# Design review of a nanobody against a Burkholderiales epimerase

The target was a nucleoside-diphosphate sugar epimerase from Burkholderiales.

Target sequence: MNSTNARTFGAGSRRDVCRTQSATSTPEIESLDIPATILRPAYFMQNERMVQQVIQGYGVYPVPIGSAGVAMIDARDIADVAVAELLRRDRAPVPLPRATLELVGPERLTGASVVRIWSAALGREVTYGGDDVAAFEGQMASMAPSWLAYDMRLMMAGIQKFGMHGADGAADRLQAMLGRPLRKYTDFVKQAIAAS

Starting nanobody sequence: QVQLQESGGGLVQPGGSLRLSCAASGLSIIGKIASWYRQAPGKERELVATTNILGNRAQYADSVKGRFTISRDNAKNTVSLQMNSLKPEDTAVYYCNLVKIVGPTATNYWGQGTQVTVSS

A model of the two together, with the target as the first chain:
Amino acid sequence: MNSTNARTFGAGSRRDVCRTQSATSTPEIESLDIPATILRPAYFMQNERMVQQVIQGYGVYPVPIGSAGVAMIDARDIADVAVAELLRRDRAPVPLPRATLELVGPERLTGASVVRIWSAALGREVTYGGDDVAAFEGQMASMAPSWLAYDMRLMMAGIQKFGMHGADGAADRLQAMLGRPLRKYTDFVKQAIAAS
Amino acid sequence: QVQLQESGGGLVQPGGSLRLSCAASGLSIIGKIASWYRQAPGKERELVATTNILGNRAQYADSVKGRFTISRDNAKNTVSLQMNSLKPEDTAVYYCNLVKIVGPTATNYWGQGTQVTVSS
């Protein structure tokens, strides 16, 4: 670990990209009123690599994301937004007010749309594996610490019930900040297959 | 405890038919990939027929297409293989397979096999 990583997330001392997605809020965080930007990322596209061999080998998308919609974001776009926001605050002539950025991708993905994308990219059928979050936790616990498996179940249940797509215009704001389109899930999938 | 029990194998003349059945216990066939494999002496095990996880589409090896039909009975928790127009080259031990997929994990369950012999 080097100081560059600490400085990237140290601007606005409460910036913890992974913690804001899965963290339980605490009174100590709420009592600090320092100028900062809080990044609230959606589900990372890169998490899909964990299940890629099942998708390709068995034709099943096994992540129980449901039908409410998750705006998966490419982790590279998270990094680019973090850098852009750090530079914006560093270059400001006065301290900027506290801000929160919802880091969402450009597409609200569902079990149905994800399997269409994988099927098209592979040239063969991929079927959605269903919504059973308890089964998902059980299998994740055999491969990861139990607390991580539990956190992933809670995240999937929330995605199923409420979606994970941010407020209207959240993706457009990120594209304006970056001066380019956000990376799309279709392109991520093609790149993942090519690298496999 | 998961068990897959095949039945319905036997000796049959060329051109005949057999229906194999696979009874699953300890695991529901719903939401699983169901397949039949076969292995002839001295050969590698080969896929014969498979269903997708919904059970609404099936795929077959070219050598059996049009002659074999895989089916499910969810109420009886059984998977079947109807084999028509049998040929001597269909002689093999036939295995039932279920695949349970959860997250990144695929767990294979296999039956013990049932012998099919096609001989005049």

Binding was never measured, and every structure and outcome described here was predicted by computation.

1. p.Arg57His/p.Gly103Lys/p.Asn108Thr (numbered sequentially along the nanobody chain) was predicted to be strongly deleterious relative to the starting design, which remained the baseline. In that design, Arg57 in CDR2 formed a salt bridge with the target's Glu125. In CDR3, Gly103 lightly touched target residues Val51, Val54, Pro62 and Phe136, and Asn108 grazed target Tyr58. The variant could not be placed reliably on the target, so its contacts were unknown. A charged lysine may have been a poor match for the nonpolar surroundings of position 103, but its effect could not be separated from those of the other mutations.

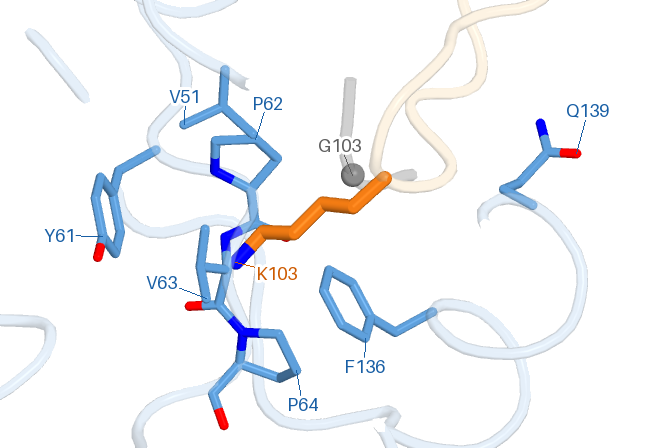
Close-up of p.Gly103Lys laid onto the baseline pose, with the old residue in gray, the new side chain in orange and target residues, including Val51, Pro62 and Phe136, in blue. In every panel, a dashed line is a polar contact in that particular model; the discussion ignores those that don't recur across predictions.

2. p.Val99Ile came out behind in the prediction and was not kept. Val99 in CDR3 had rested against Tyr58, a helical residue of the target, and no dependable binding pose emerged with isoleucine. Both side chains are hydrophobic and beta-branched, and they differ by only a methylene group. The loss therefore suggested that space was limited at this spot beside the tyrosine.

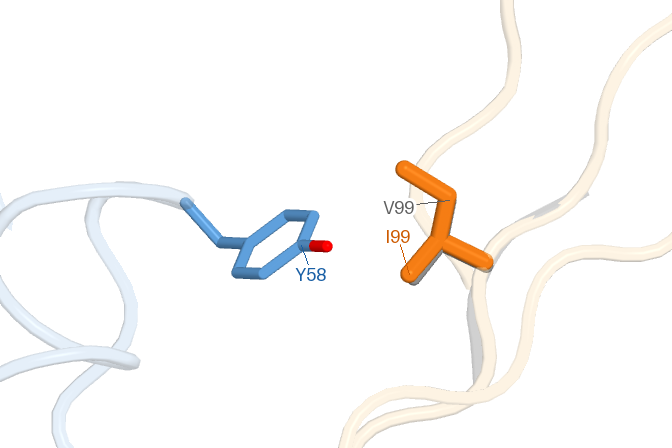
The p.Val99Ile mutation beside target Tyr58.

3. p.Ile30Thr/p.Arg57Thr/p.Asn108His was predicted to be beneficial and became the baseline. Thr57 replaced the salt bridge to target Glu125 with a hydrogen bond and close packing. His108 formed a hydrogen bond to target Tyr58, which asparagine had only brushed, while position 30 in CDR1 had no persistent contact before or after. Elsewhere, Thr105 gained a hydrogen bond to target Gln139, although Leu54 lost its packing with target Thr127, as did Val102 with target Phe136. The new polar contacts plausibly outweighed these losses, but no mutation could be credited individually. The salt bridge was evidently dispensable in this combination.

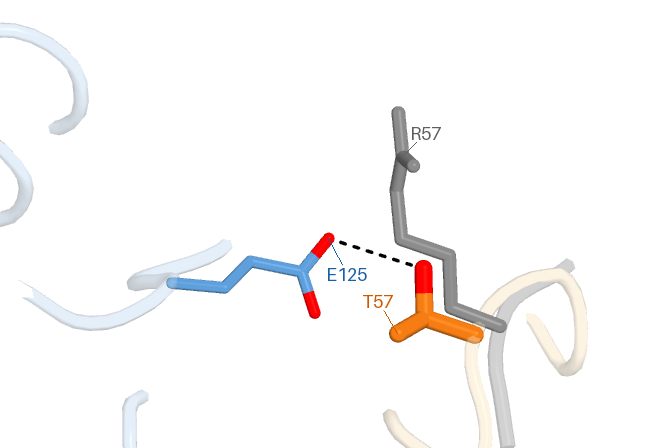
The p.Arg57Thr mutation beside target Glu125.

4. With p.Thr57Ser/p.Ile101Tyr/p.Gly103Glu, computed binding went down sharply, and the baseline stood. Ile101 in CDR3 had nestled among the target's Val54, Tyr58 and Val60, a surface well suited to an aliphatic side chain. The variant's placement was too uncertain to show new contacts. Tyrosine may have been too bulky at 101, and glutamate at 103 would have brought a charge into a nonpolar patch. Serine kept a hydroxyl for target Glu125 but lacked threonine's methyl group.

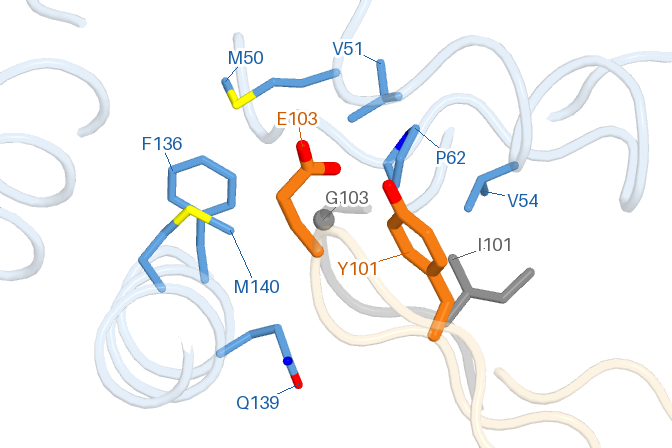
p.Ile101Tyr/p.Gly103Glu laid onto the baseline pose, with target Met50, Val51, Val54, Pro62 and Phe136.

5. p.Ile33Pro gave a large predicted loss and was dropped. Ile33 in CDR1 had lain against target Tyr58, and the proline variant yielded no trustworthy complex. Proline restricts the backbone and lacks an amide hydrogen, so it may have distorted this part of the nanobody as well as removing a hydrophobic contact.

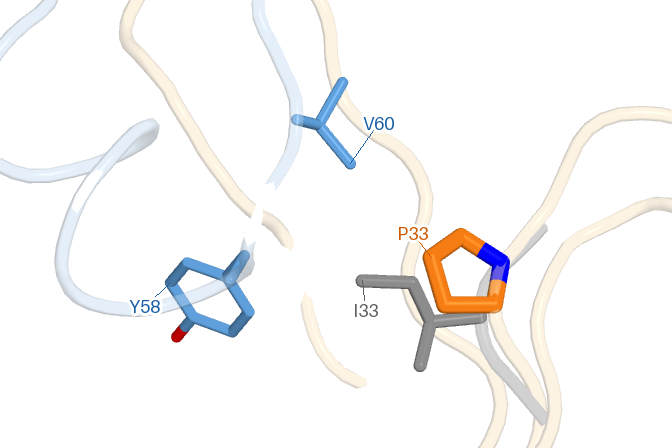
p.Ile33Pro overlaid on the baseline pose near target Tyr58 and Val60.

6. p.Leu54Phe/p.Ile101Val/p.Gly103Asn was predicted to be highly damaging, leaving the baseline unchanged. Leu54 in CDR2 had no lasting target contact at this stage, which made the CDR3 mutations the likelier causes, although there was no reliable pose to confirm this. Valine at 101 would have had less reach toward target Val54, Tyr58 and Val60. Asparagine at 103 would have set a polar amide among side chains unable to hydrogen-bond with it.

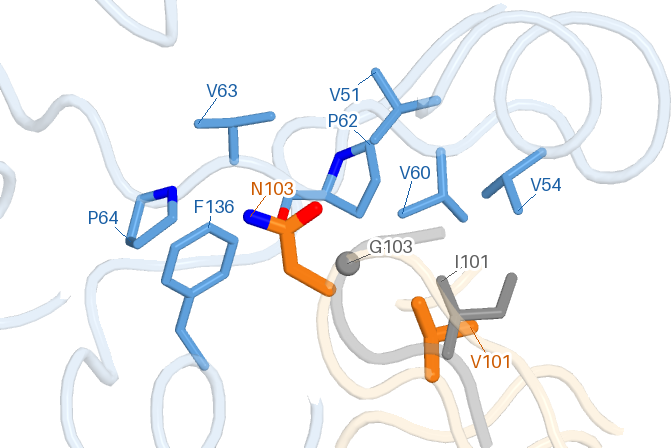
p.Ile101Val/p.Gly103Asn on the baseline pose, with target Val51, Val54, Val60, Pro62 and Phe136.

7. p.Ser28Thr/p.Gly103Tyr/p.Ala106Val came out far behind in the prediction and was set aside. Ser28 in CDR1 had made no stable contact, Gly103 had skimmed the target's nonpolar patch, and Ala106 in CDR3 had sat against target Tyr58. Tyrosine and valine were chemically reasonable for those surfaces, so the old contacts did not explain the loss, and new ones could not be assigned. Possibly the loop, with the rest of its sequence as it stood, could not accommodate the larger residues.

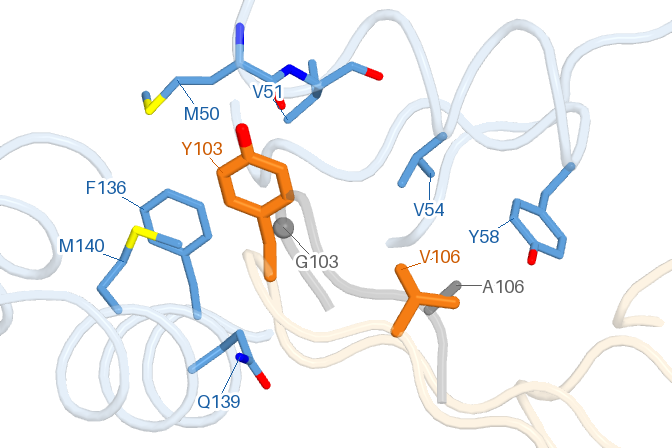
p.Gly103Tyr/p.Ala106Val laid onto the baseline pose, with target Met50, Val51, Tyr58, Phe136 and Met140.

8. For p.Val99Thr/p.Lys100Arg/p.Gly103Phe, the predicted loss was large, and the baseline was retained. No convincing pose was found for this set of CDR3 mutations. Threonine preserved the shape of Val99 but put a hydroxyl where a methyl group had been, next to target Tyr58. Lys100 had not engaged the target consistently. Phenylalanine at 103 added bulk and removed glycine's flexibility beside the binder's rigid Pro104. Either the added polarity or a change in loop shape could have contributed.

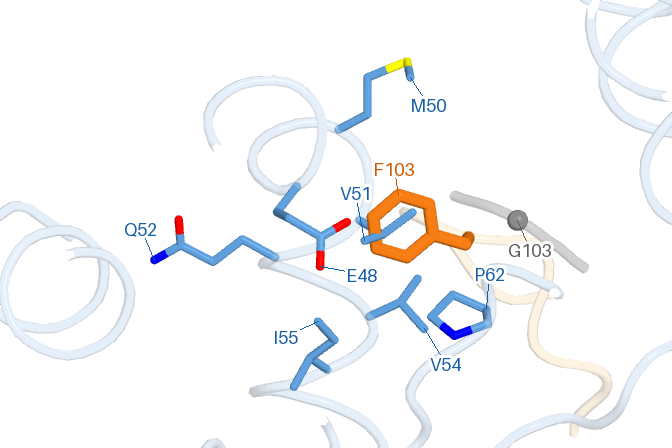
p.Gly103Phe overlaid on the baseline pose, with target Met50, Val51, Val54, Ile55 and Pro62.

9. p.Leu54Met/p.Ile101Leu/p.Thr105Asn was predicted to be severely deleterious and was not carried forward. Leu54 had lacked a steady partner, whereas Thr105 in CDR3 had both packed against and hydrogen-bonded to target Gln139. Whether asparagine could do the same was unknown, because the variant's pose was uncertain. Leucine at 101 kept the size and hydrophobicity of isoleucine but moved the branch point, which may have spoiled the fit to target Val54, Tyr58 and Val60.

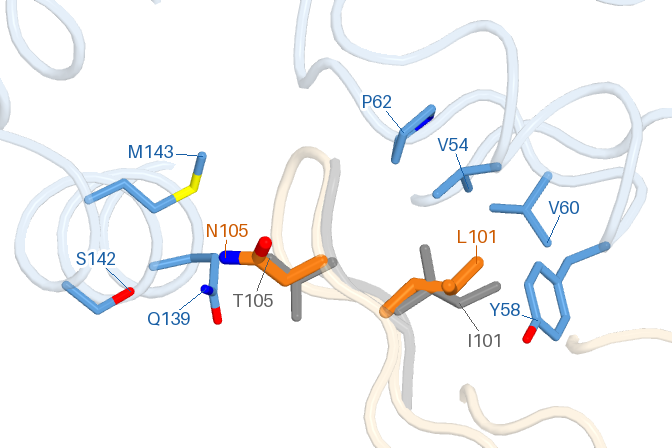
p.Ile101Leu/p.Thr105Asn on the baseline pose, with target Val54, Tyr58, Val60 and Gln139.

10. p.Ile53Val/p.Thr57Pro/p.Gly103Arg sent computed binding steeply down, so the baseline held. In CDR2, Ile53 had contacted the target loop residues Val60 and Thr127, and Thr57 had hydrogen-bonded to target Glu125. The variant could not be positioned with confidence, but each mutation had a plausible cost. Valine shortened a packing side chain, proline removed a hydroxyl and constrained the backbone, and arginine introduced a charge near the hydrophobic patch.

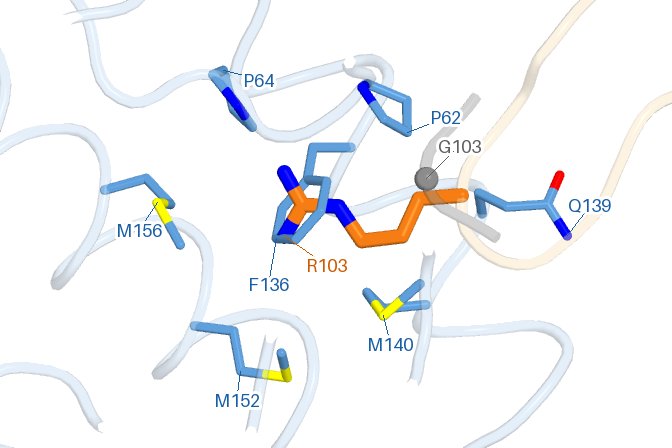
p.Gly103Arg laid onto the baseline pose, with target Pro62, Pro64, Phe136, Gln139 and Met140.

11. p.Thr57Val/p.Ile101Val/p.Gly103Asn fell far behind the baseline in the prediction and was discarded. Valine resembles threonine in shape, but its side chain could not have supplied a hydrogen bond to target Glu125. The other mutations repeated those of variant 6, and again no reliable complex emerged. The recurrence cast suspicion on the shared pair without showing which member mattered.

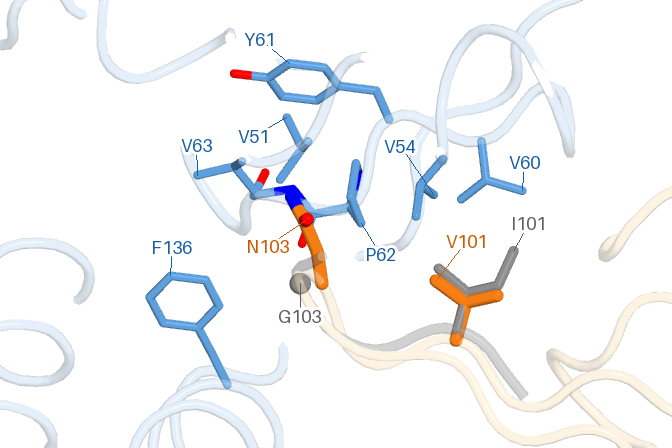
p.Ile101Val/p.Gly103Asn overlaid on the baseline pose, with target Val54, Val60, Pro62, Val63 and Phe136.

12. p.Thr105Val was predicted to be advantageous and joined the baseline. Val105 kept the packing against Gln139, in a target helix, while giving up threonine's hydrogen bond to it. As the only mutation, the exchange of a hydroxyl for a methyl group accounted for the gain. A partly buried hydroxyl must shed water, so the hydrogen bond may have been worth less than nonpolar contact with the glutamine's methylene groups.

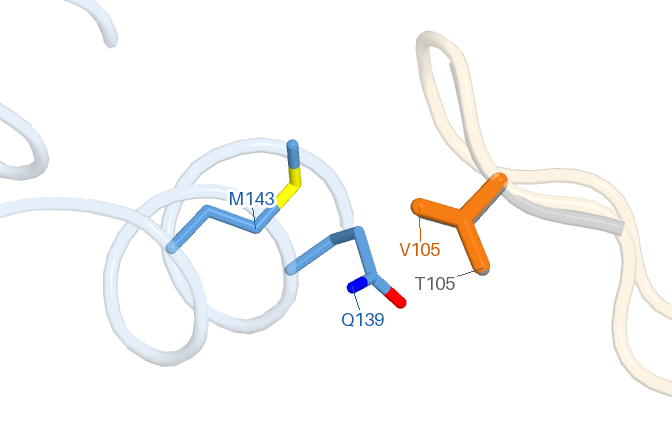
The p.Thr105Val mutation with target Gln139 and Met143.

13. p.Thr30Ile/p.Ala34Ser/p.Val105Thr produced a large predicted loss, and none of its mutations was kept. Neither Thr30 nor Ala34 in CDR1 had maintained contact with the target, and the variant had no credible pose. Restoring threonine beside target Gln139 undid the preceding gain and probably explained part of the loss. The CDR1 mutations may have added an indirect effect that the contacts did not reveal.

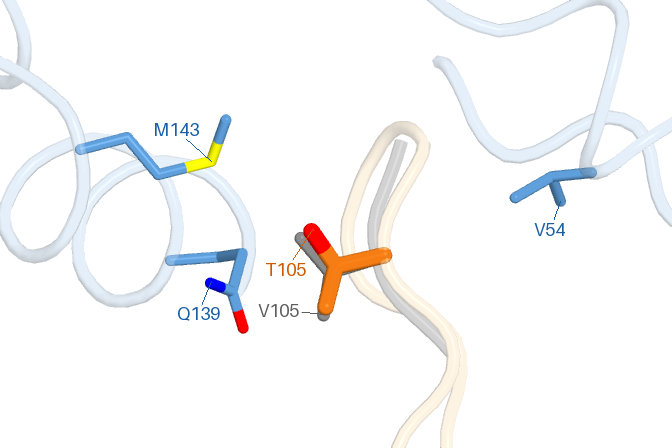
p.Val105Thr on the baseline pose, with target Val54, Gln139 and Met143.

14. With p.Gly103Tyr/p.Pro104Ala/p.Ala106Val, computed binding went up, and the variant became the baseline. Where glycine had made only glancing contact, Tyr103 settled against target Met50, Val51, Val63, Phe136 and Met140, a hydrophobic surface suited to an aromatic ring. Pro104 had pressed against target Met50, Val51, Met140 and Met143, whereas Ala104 merely brushed Met50, Val51 and Val54. Position 103 thus took over much of its neighbor's role, while Val106 maintained the contact with target Tyr58. Variant 7 had also carried Tyr103 and Val106, so removing the proline may have freed the loop to seat the ring. That remained an inference, because the two designs also differed at positions 28 and 105.

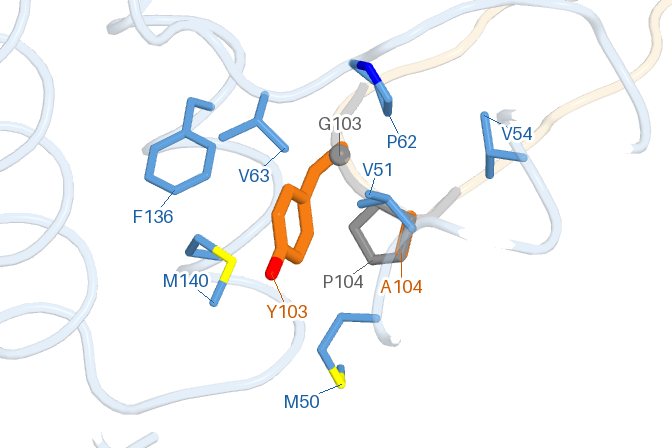
p.Gly103Tyr/p.Pro104Ala with target Met50, Val51, Val63, Phe136 and Met140.

15. p.Val102Ile/p.Tyr103Gly/p.Val106Pro was predicted to be very damaging and was not adopted. Val102 had contacted target Ala135 and Gln139, while Ile102 met Pro64, Ala135 and Phe136. Gly103 formed a main-chain hydrogen bond with the backbone of target Pro62, and Pro106 reached target Val54 as well as Tyr58. However, the aromatic packing of Tyr103 disappeared. In CDR2, Asn52 and Thr57 also lost their hydrogen bonds to target Glu125, along with Thr57's packing there. These distant losses suggested that reshaping CDR3 had shifted the way the whole nanobody sat.

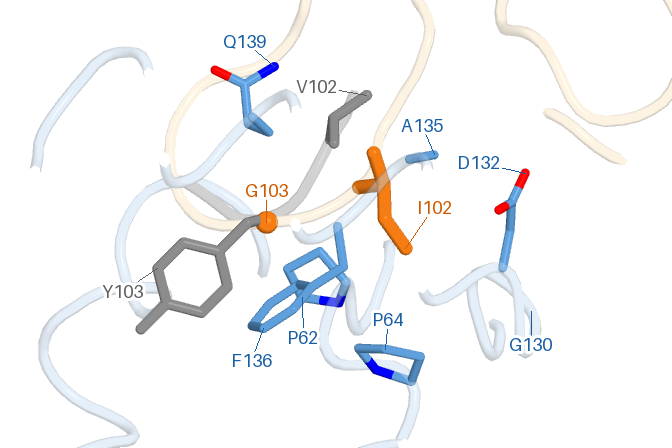
p.Val102Ile/p.Tyr103Gly with target Pro62, Pro64, Ala135, Phe136 and Gln139.

16. p.Ile33Phe/p.Thr57Pro/p.Val106Pro came out far behind in the prediction, and the baseline stayed in place. Ile33 and Val106 had both leaned on target Tyr58, so a larger ring at one position and a constrained backbone at the other may have disturbed the packing around it. Proline at 57 also removed the hydroxyl available to target Glu125. Without a dependable pose, these possibilities could not be distinguished.

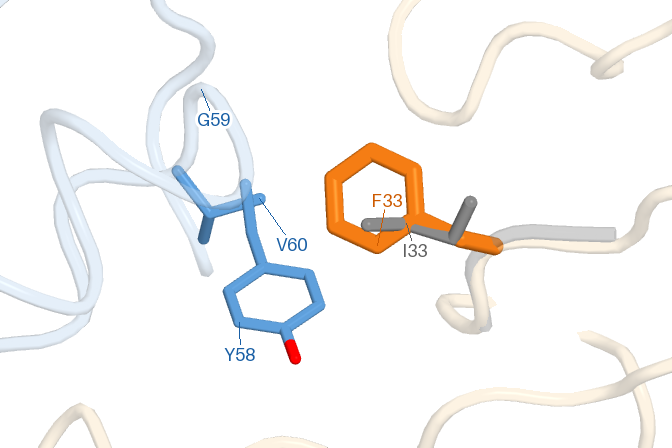
p.Ile33Phe laid onto the baseline pose, with target Tyr58, Gly59 and Val60.

17. p.Val106Leu was predicted to be strongly deleterious, so valine was retained. Leu106 preserved the packing against target Tyr58 and extended it to target Val54, so the contacts alone did not explain the result. Alanine and valine had both been accommodated here, and the longer leucine may have pushed CDR3 away from its preferred position.

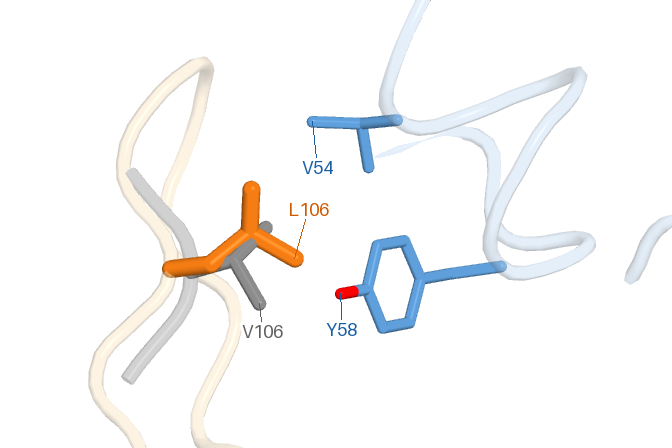
The p.Val106Leu mutation with target Val54 and Tyr58.

The best design overall was variant 14, which carried p.Ile30Thr/p.Arg57Thr/p.Gly103Tyr/p.Pro104Ala/p.Thr105Val/p.Ala106Val/p.Asn108His. It came out far ahead of the starting nanobody in the prediction, and its interface was modelled with confidence.

Final nanobody sequence: QVQLQESGGGLVQPGGSLRLSCAASGLSITGKIASWYRQAPGKERELVATTNILGNTAQYADSVKGRFTISRDNAKNTVSLQMNSLKPEDTAVYYCNLVKIVYAVVTHYWGQGTQVTVSS

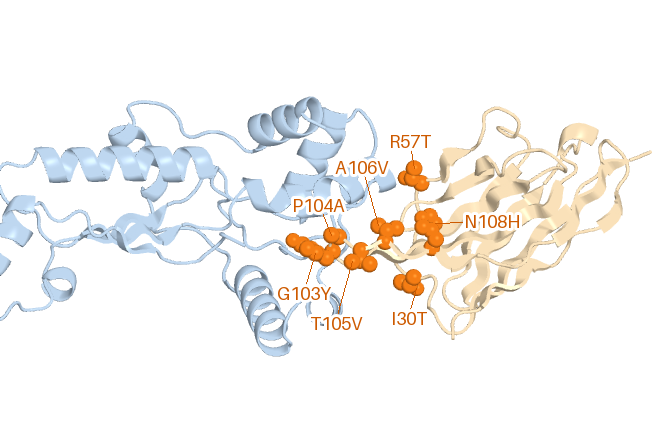
The whole final complex, with the target in pale blue, the nanobody in pale orange and the side chains that differ from the start as orange spheres.

Against this target, the predictions favored a largely hydrophobic CDR3 supported by polar contacts from CDR2. Target Tyr58 was surrounded by the binder's aliphatic Ile33, Val99, Ile101 and Val106, with a hydrogen bond from His108, and Ile101 also covered target Val54, Val60 and Pro62. The target patch formed by Met50, Val51, Val63, Phe136 and Met140 accepted tyrosine at 103 in a loop that continued with Ala104, Val105 and Val106. Valines at 102 and 105 suited the surface around target Gln139. In CDR2, the small polar Asn52 and Thr57 hydrogen-bonded to target Glu125, while Ile53 lay against target Val60, Thr127 and Gly129.

The clearest things the predictions disfavored came from single mutations: isoleucine at 99, leucine at 106, proline at 33, and threonine rather than valine at 105. Evidence from combined mutations, which was less direct, argued against replacing Ile101, putting proline at 57 or 106, and placing a charged residue or asparagine at 103. Every variant that replaced Gly103 while keeping Pro104 gave a large predicted loss, so the predictions favored treating those neighboring positions as a pair.